The binder, an antibody Fv, covers a patch of beta strands and adjoining loops on the 14 kDa subunit of replication protein A from rice (Oryza). This surface mixes charged side chains with a few hydrophobic ones and several glycines, which leave backbone exposed. Every structure and outcome here is computed, not measured.

Target: MDTSGPAAFVNGEILKMFVGRRVRTVVQAQREEGGLLIGQSTDGHQLTIKGASGAPMSHYVEIIGIAEPNQAIRAEVCTDFGENFDPAPFNGLCKLANGQMKDLFL

Starting design: VH: QVQLVQSGAEVKKPGASVKVSCKAFGYTFTDYAIHWVRQAPGQGLEWVGWIIAASGLANYAQKFQGRVTMTRDTSISTAYMELSRLRSDDTAVYYCAREVDLEDVVSYFEYWGQGTMVTVSS VL: DIQMTQSPSSVSASVGDRVTIACRASQSIYKFLNWYQQRPGKAPQLLIYAASKLQSGVPSRFSGSGSGTDFTLTINSLQPEDFATYYCQQDYKSPPTFGGGTKLEIK

A model of the two together, with the target as the first chain:
């Protein structure tokens, strides 16, 4: 799908700062409810992903999409990383991006 | 009262460009997304793309990628769609439509502009 | 892209009739299905969202049902102002896509 802007790396903690923007995140799939993927972010928050149903439970899935309120994402691209994904480096990257975002809002 | 008011009808020759405006009234423009949908005479509805008013992020249907540009001016609560290298099969009514509040998981088009007829003829 | 197929493409009916219009998705869209009414020369207007929920101000003679891939719009006791074209539209995956429309003509 069209990706006219870069996707910011986010975790659950900072997702709310990116509402209306394209984001990139990783979730571990926990369950599916009515077409909504419910997954846990690398920092332990529950996220709701629309348009990503069918992900195997316990798999890590990379989501590129539009951030929405209430810890939700409208998915554009989903990539299944399987069960053997290490979330710690990703969470570290998101912490650095959070620092960068603070500087940009000065 | 929410209202979307579009610019007037346009007649263009093949190869030209057209820019249609959509001015928003009665709500906070930057809280929503604006979609563009077209309808050729006697035909159905075809999604062209959307723009998120706050960020200016735009996404286009693959068919229009490279020929359409969606922008907005938040100071006058107005969205724009520009379509270039026009062909006769671009003749259509072009609508803007506001998506429901982004807080909802559903994404229906709650309010529509009146439409702008664009005619492309030699 | 998710393809949306409507049937029939047109229907003739009398005032007071019950009319049903079908919409089928090429893959499951759960309940992410909307219905619009377009009167001649006018912009579309939202009737139903989330498969079955009526938009504010829509008469109760309109109803929607279905989930997954098969959906129905029903008009009970057809009125003269219901003469229009009806479109279904999915909002489950980008890009949003519309059915081909069903033109309702009054006999």
């Amino acid at each position: 799908m069209d990706t006219s802007g870069p996707a910011a790396f986010v975790n659950g903690e900072i997702l709310k700062m990116f509402v209306g923007r394209r984001v990139r995140t990783v979730v571990q799939a926990q369950r599916e409810e009515g077409g909504l993927l419910i997954g846990q972010s690398t920092d332990g928050h529950q996220l709701t992903i629309k348009g990503a149903s069918g992900a195997p439970m316990s798999h890590y899935v990379e989501i590129i999409g539009i951030a929405e309120p209430n810890q939700a994402i409208r998915a554009e691209v989903c990539t299944d990383f399987g069960e053997n994904f290490d979330p710690a480096p990703f969470n570290g990257l998101c912490k650095l991006a959070n620092g960068q975002m603070k500087d940009l809002f000065l | 009262q929410v209202q979307l008011v579009q610019s007037g009808a346009e007649v263009k020759k093949p190869g030209a460009s057209v820019k249609v405006s959509c001015k928003a009234f009665g709500y906070t423009f930057t809280d929503y997304a604006i979609h563009w949908v077209r309808q050729a005479p006697g035909q159905g509805l075809e999604w062209v793309g959307w723009i998120i008013a706050a960020s200016g992020l735009a996404n286009y249907a693959q068919k229009f990628q490279g020929r359409v540009t969606m922008t907005r001016d938040t100071s006058i609560s107005t969205a724009y769609m520009e379509l270039s290298r026009l062909r006769s099969d671009d003749t259509a009514v072009y609508y803007c439509a506001r998506e429901v509040d982004l807080e909802d998981v559903v994404s229906y088009f709650e309010y529509w502009g009146q439409g702008t007829m664009v005619t492309v003829s030699s | 892209d998710i393809q949306m197929t409507q049937s029939p493409s047109s229907v003739s009916a009398s005032v007071g009739d019950r009319v049903t219009i079908a919409c089928r998705a090429s893959q499951s869209i759960y309940k992410f299905l909307n219905w619009y009414q377009q009167r001649p020369g006018k912009a579309p207007q939202l009737l139903i969202y989330a498969a079955s929920k009526l938009q504010s101000g829509v008469p109760s003679r309109f109803s929607g049902s279905g989930s997954g891939t098969d959906f129905t719009l029903t008009i009970n006791s057809l009125q003269p102002e219901d003469f229009a074209t009806y479109y279904c539209q999915q909002d489950y995956k980008s890009p949003p896509t519309f059915g081909g429309g069903t033109k309702l003509e009054i006999k």

Binder residues carry H: for the heavy chain or L: for the light chain and are numbered sequentially along each. Target residues have no prefix.

At the start, the second heavy-chain loop lies against Gly20, Arg21, Arg22 and Ile66, while the third reaches Lys50 and Arg74. The light chain covers Gly34, Gly35, Lys50, Gly51 and Ser53. Each trial edits the template, meaning the best design so far, and is compared with it.

## Trial 1

Bearing H:isoleucine 52 to serine, H:alanine 58 to asparagine, H:asparagine 59 to lysine and L:tyrosine 30 to methionine, the binder is predicted to bind far less strongly. In the template, H:Ile52 rests on Gly20, and L:Tyr30 covers Gly34 and Gly35 while hydrogen bonding to Ser53. Disturbing both patches may be costly, but the variant cannot be placed reliably, so its contacts are unknown.

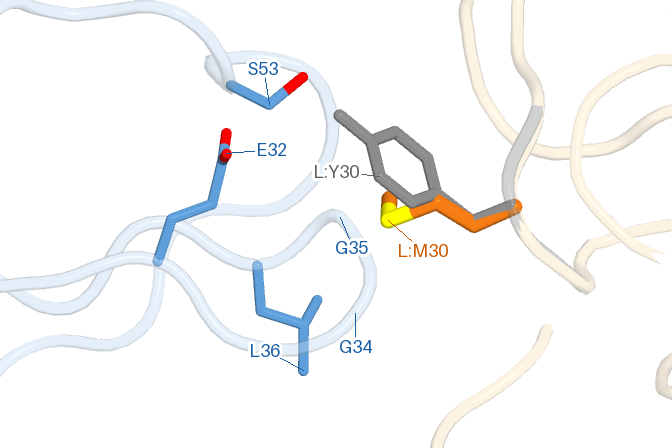
L:tyrosine 30 to methionine, overlaid on the template's pose, with the old side chain gray, the new one orange, and target residues including Gly34, Gly35 and Ser53 blue. Here and below, any dashes link polar atoms that lie close in one sampled model; a bond that most other predictions lack is treated as absent in the text.

## Trial 2

The L:tyrosine 92 to threonine variant is compared with the template, and its predicted binding is far worse. The tyrosine lies against Gly35 and Gly51 and hydrogen bonds to the Ser53 backbone. No dependable pose emerges with threonine, which is probably too short to replace a ring spread over exposed backbone.

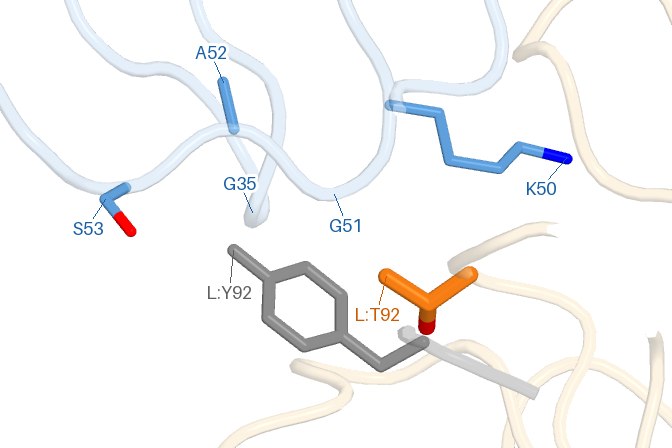
L:tyrosine 92 to threonine, with Gly35, Gly51 and Ser53.

## Trial 3

Introducing H:serine 55 to phenylalanine and H:serine 107 to tryptophan is expected to lower binding sharply. H:Ser55 hydrogen bonds to the Gly20 backbone, and H:Ser107 to Lys50 and Arg74. Large rings may crowd these polar sites, though the variant's placement is uncertain and either edit could be responsible.

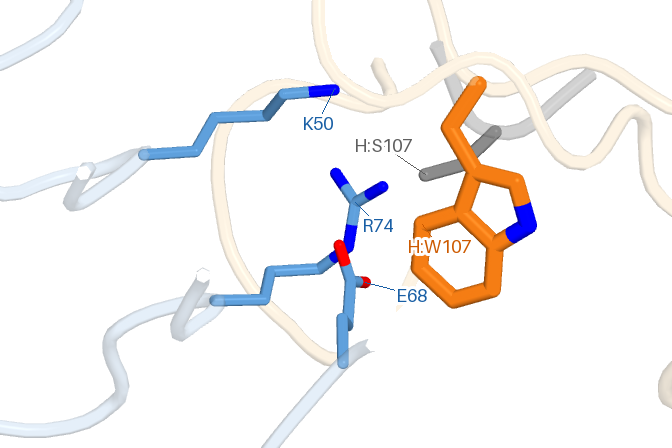
H:serine 107 to tryptophan, with Lys50, Glu68 and Arg74.

## Trial 4

Predicted binding, given H:leucine 57 to valine, rises. Leucine lies against Arg21 and Arg22, whereas valine meets Gly20 and Arg21. The shorter side chain may let the loop settle more comfortably on this strand. The variant becomes the template.

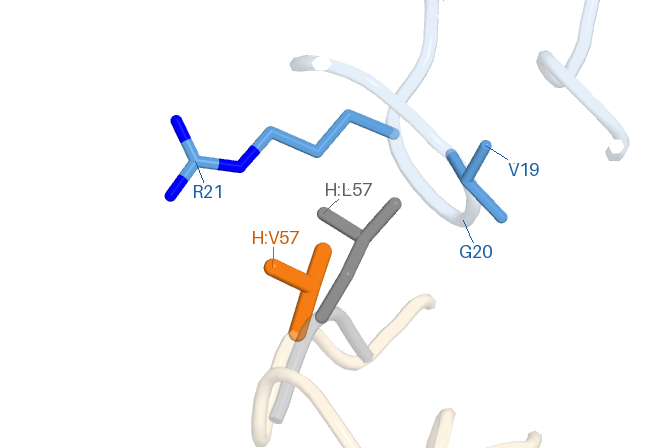
H:leucine 57 to valine, with Val19, Gly20 and Arg21, the old binder overlaid on the new pose.

## Trial 5

What is modeled here is H:valine 57 to histidine, H:glutamate 103 to proline, H:valine 105 to glycine and L:serine 94 to alanine, and the set appears to impair binding. H:His57 loses Gly20, H:Pro103 loses Asn70, and H:Gly105 keeps its backbone hydrogen bond to Lys50 but no longer reaches Leu36. New contacts, including those of L:Ala94 with Arg74 and Ala75, apparently do not repay the lost packing.

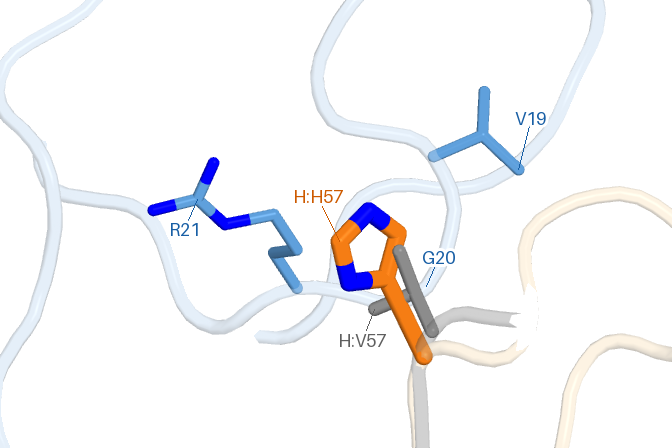
H:valine 57 to histidine, with Val19, Gly20 and Arg21.

## Trial 6

Bearing H:alanine 33 to tyrosine, H:aspartate 101 to proline and H:valine 105 to leucine, the binder is predicted to bind more strongly. Where alanine makes no lasting contact, H:Tyr33 hydrogen bonds to Glu68 and leans on Arg74. H:Leu105 trades Leu36 for packing against Lys50, Glu68 and Ala72, a reminder that charged side chains also offer hydrocarbon surface. Neither residue at H:101 holds a steady contact.

Elsewhere, L:Asp91 gains a salt bridge to Lys50 and H:Ile52 reaches Ile66, while H:Ser107 loses both hydrogen bonds. The edits cannot be credited separately, and all three are carried forward.

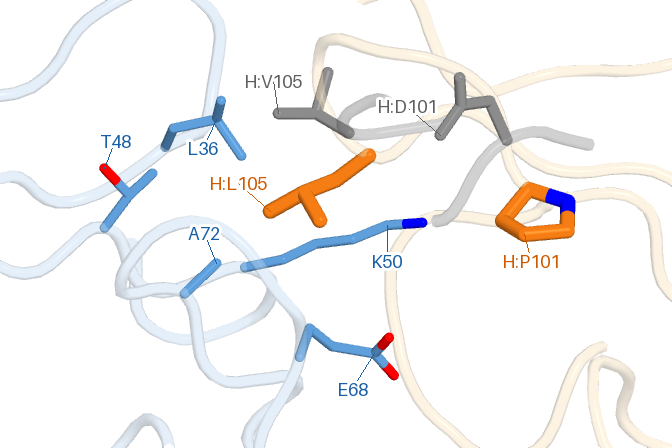
H:valine 105 to leucine and H:aspartate 101 to proline, with Leu36, Lys50, Glu68 and Ala72.

## Trial 7

The variant with H:alanine 58 to glutamine and H:leucine 102 to isoleucine is set against the template, and its computed binding is better. H:Ala58 only grazes Arg22, whereas H:Gln58 hydrogen bonds to it through its own backbone. H:102 has no steady contact before or after, but H:Leu105 adds Leu36 and L:Lys93 meets Gly51. This suggests a subtle reseating of the loops. Both edits join the template.

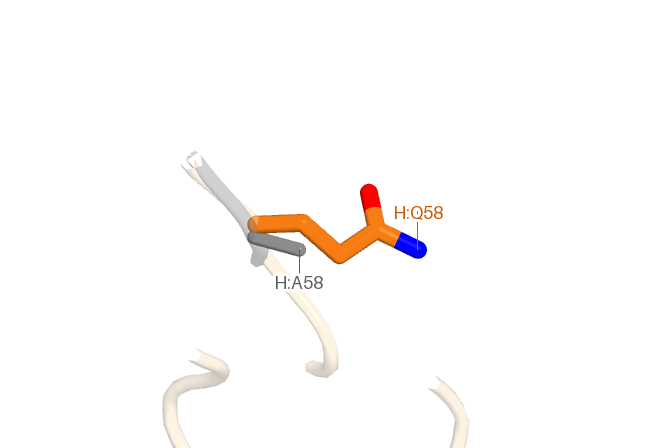
H:alanine 58 to glutamine, with no target residue near enough to draw.

## Trial 8

Introducing H:asparagine 59 to phenylalanine, L:tyrosine 30 to leucine and L:proline 95 to leucine is expected to lower binding greatly. Phenylalanine cannot reproduce the hydrogen bond from H:Asn59 to Glu76, and leucine lacks the flat face that L:Tyr30 lays on Gly34 and Gly35. L:Pro95 only brushes Met1. Without a trustworthy pose for the variant, the cause remains open.

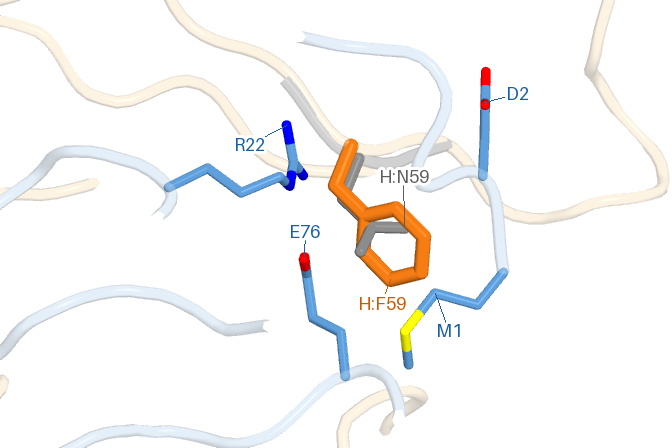
H:asparagine 59 to phenylalanine, overlaid on the template's pose, with Met1, Arg22 and Glu76.

## Trial 9

Predicted binding, given L:tyrosine 30 to histidine, stays about level. Histidine covers Gly34 and Gly35 as tyrosine does, suggesting that a smaller flat ring is enough for this glycine loop. The template keeps tyrosine.

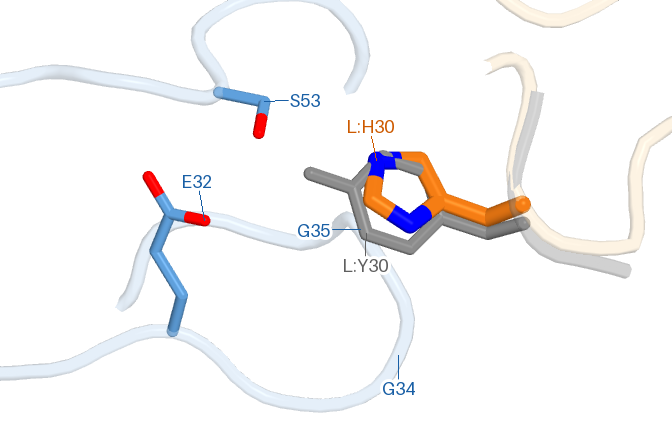
L:tyrosine 30 to histidine, with Gly34, Gly35 and Ser53.

## Trial 10

What is modeled in this case is L:phenylalanine 32 to tyrosine, and it appears to leave binding essentially unaffected. The ring stays against Lys50 but loses Leu36, and the added hydroxyl finds no hydrogen bond on the target. The edit is not kept.

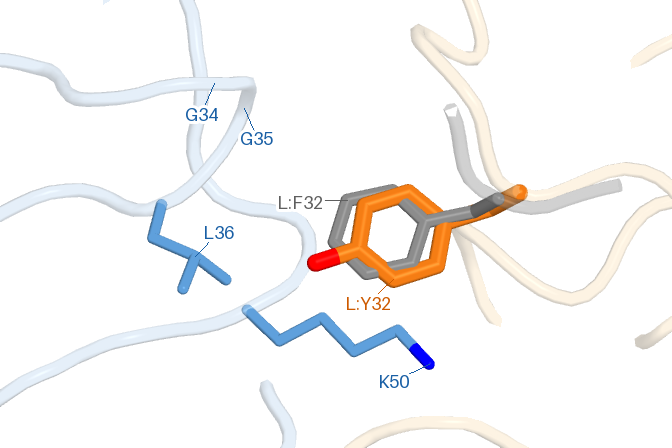
L:phenylalanine 32 to tyrosine, with Gly35, Leu36 and Lys50.

## Trial 11

Bearing H:isoleucine 52 to leucine and H:leucine 105 to glycine, the binder is predicted to bind less strongly. H:Leu52 keeps Gly20 but loses Ile66. H:Gly105 retains the backbone hydrogen bond to Lys50 while giving up all packing against Leu36, Lys50, Glu68 and Ala72. Both edits remove contact, so either may contribute.

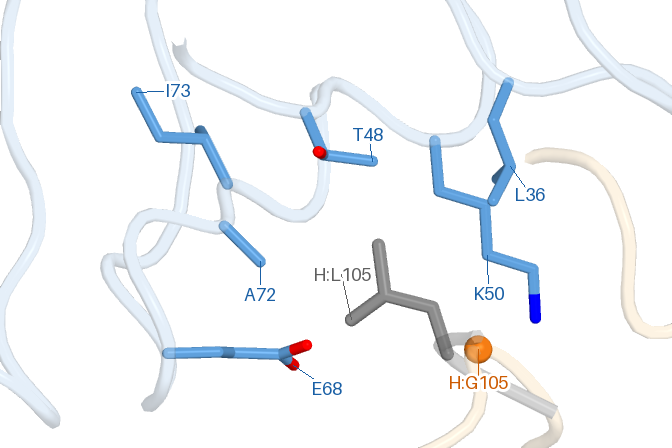
H:leucine 105 to glycine, with Leu36, Lys50, Glu68 and Ala72.

## Trial 12

The variant with H:tyrosine 33 to methionine and H:isoleucine 52 to leucine is weighed against the template, and its predicted binding is far worse. Methionine merely skims Ile66, replacing neither the hydrogen bond to Glu68 nor the ring against Arg74. H:Leu52 again loses Ile66, and other contacts slip, including H:Gln58 with Arg22. Since trial 11 shares the H:52 edit, the steeper fall suggests that H:Tyr33 matters considerably.

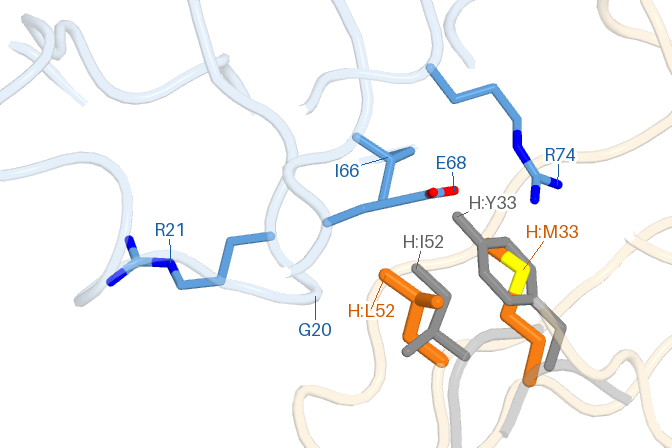
H:isoleucine 52 to leucine and H:tyrosine 33 to methionine, with Gly20, Ile66, Glu68 and Arg74.

## Trial 13

Introducing H:glutamine 58 to alanine, H:proline 101 to leucine, H:leucine 105 to glycine and L:serine 94 to alanine is expected to lower binding steeply. The Arg22 hydrogen bond and the packing at H:105 disappear, and H:Tyr33 loses its bond to Glu68. H:Leu101 now touches Glu68, while L:Ala94 stays peripheral. Removing a proline and adding a glycine may also loosen the third heavy-chain loop.

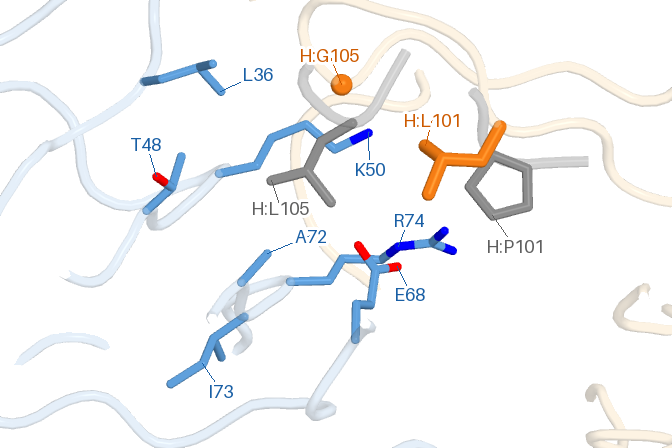
H:leucine 105 to glycine and H:proline 101 to leucine, with Leu36, Lys50, Glu68 and Arg74.

## Trial 14

Computed binding, given H:proline 101 to serine and L:serine 94 to glutamate, stays roughly level. H:Ser101 makes no lasting contact, but L:Glu94 forms a salt bridge with Arg74. Meanwhile, L:Asp91 loses its salt bridge to Lys50, and H:Glu99 comes close to the like-charged Glu68. Gains and losses plausibly cancel, so judge a new charge pair together with its neighbors. The template stands.

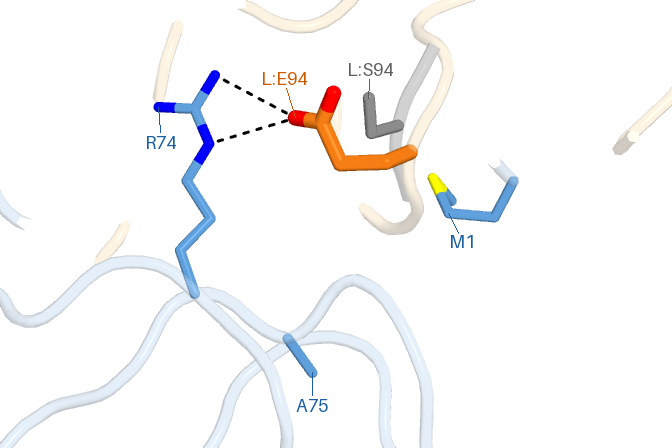
L:serine 94 to glutamate, with Met1, Arg74 and Ala75.

## Trial 15

What is modeled here is H:glutamine 58 to glutamate, H:serine 107 to glutamine and L:aspartate 91 to tyrosine, and together they appear to impair binding severely. H:Glu58 preserves the backbone bond to Arg22, and H:Gln107 gains a hydrogen bond to Arg74. L:Tyr91, however, loses both the salt bridge and the backbone bond to Lys50. That loss is a likely cause, although no variant isolates it.

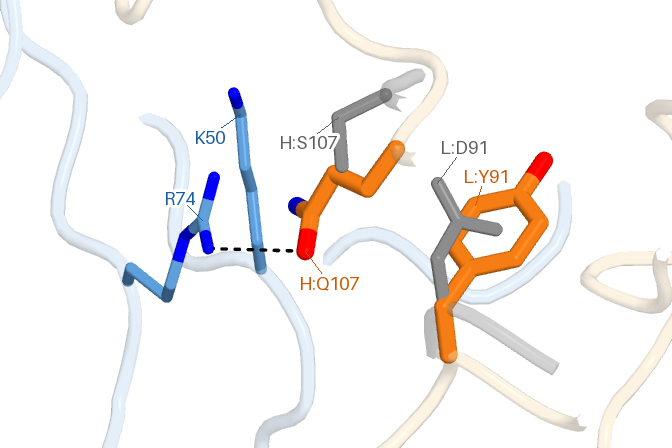
H:serine 107 to glutamine and L:aspartate 91 to tyrosine, with Lys50 and Arg74.

## Trial 16

Bearing L:tyrosine 30 to histidine, L:tyrosine 92 to phenylalanine, L:proline 95 to tyrosine and L:proline 96 to alanine, the binder is predicted to bind more strongly. L:His30, neutral alone in trial 9, still covers Gly34 and Gly35. L:Phe92 gives up Gly35 but stays on Gly51, whose backbone gains a hydrogen bond from L:Lys93.

Neither L:Tyr95 nor L:Ala96 engages the target steadily. Replacing the prolines may reshape the loop, but the contacts do not clearly explain the gain. All four edits are carried forward.

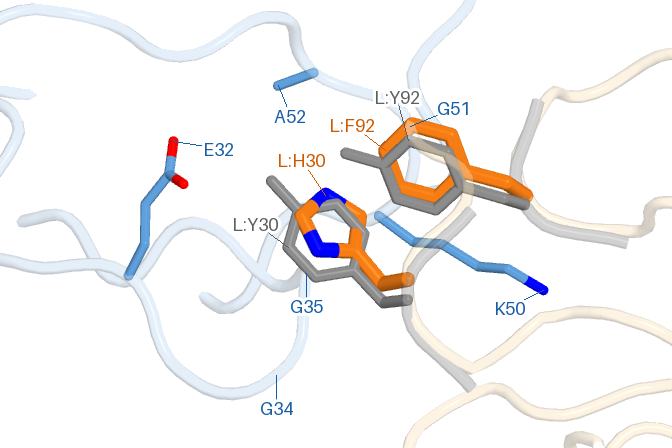
L:tyrosine 92 to phenylalanine and L:tyrosine 30 to histidine, with Gly34, Gly35 and Gly51.

## Trial 17

The variant with H:tyrosine 33 to isoleucine, H:isoleucine 52 to asparagine, H:leucine 105 to alanine and L:phenylalanine 92 to tryptophan is compared with the template, and its predicted binding is far worse. H:Ile33 loses Glu68 and Arg74, H:Asn52 scarcely reaches Gly20, and H:Ala105 keeps only Leu36 and the backbone bond to Lys50. L:Trp92 adds Gly35, but the combined heavy-chain losses probably dominate.

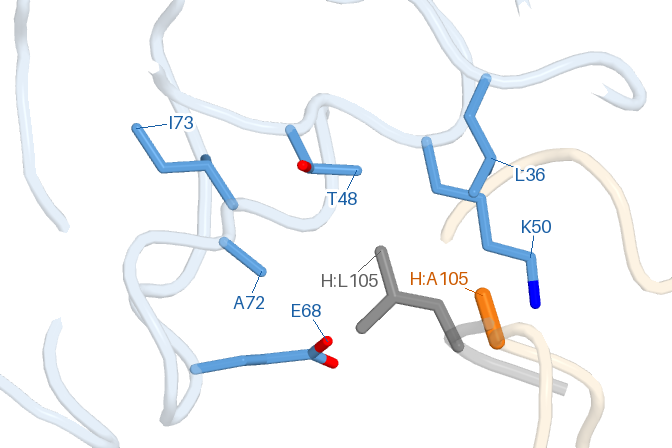
H:leucine 105 to alanine, with Leu36, Lys50, Glu68 and Ala72.

## What this target wants

The best design comes from trial 16 and includes the edits of trials 4, 6 and 7. Its interface is modeled with confidence, and its predicted binding is far better than that of the starting design.

Final design: VH: QVQLVQSGAEVKKPGASVKVSCKAFGYTFTDYYIHWVRQAPGQGLEWVGWIIAASGVQNYAQKFQGRVTMTRDTSISTAYMELSRLRSDDTAVYYCAREVPIEDLVSYFEYWGQGTMVTVSS VL: DIQMTQSPSSVSASVGDRVTIACRASQSIHKFLNWYQQRPGKAPQLLIYAASKLQSGVPSRFSGSGSGTDFTLTINSLQPEDFATYYCQQDFKSYATFGGGTKLEIK

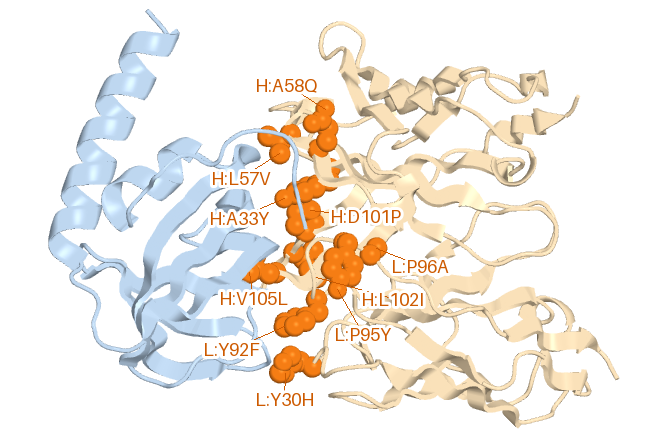
The final complex, with the target pale blue, the binder pale orange, and side chains that differ from the start as orange spheres.

The predictions favor a binder that surrounds Lys50 and Arg74 with both opposite charge and packing. Acidic L:Asp91 and H:Glu99 supply the respective salt bridges. A tyrosine at H:33 links Arg74 and Glu68, an aromatic ring at L:32 rests on Lys50, and a leucine at H:105 spans Leu36, Lys50, Glu68 and Ala72.

Over the glycine loops they favor flat rings: tyrosine or histidine at L:30, and tyrosine or phenylalanine at L:92. Near Gly20 they favor compact, branched side chains, with isoleucine at H:52 and valine at H:57, alongside hydrogen bonds from H:Ser55 and the H:58 backbone.

The predictions argue against threonine at L:92. On the less direct evidence of combined edits, they also discourage shrinking H:105, removing the ring at H:33 or L:30, replacing H:Ile52, losing the acid at L:91, and enlarging the serines at H:55 and H:107.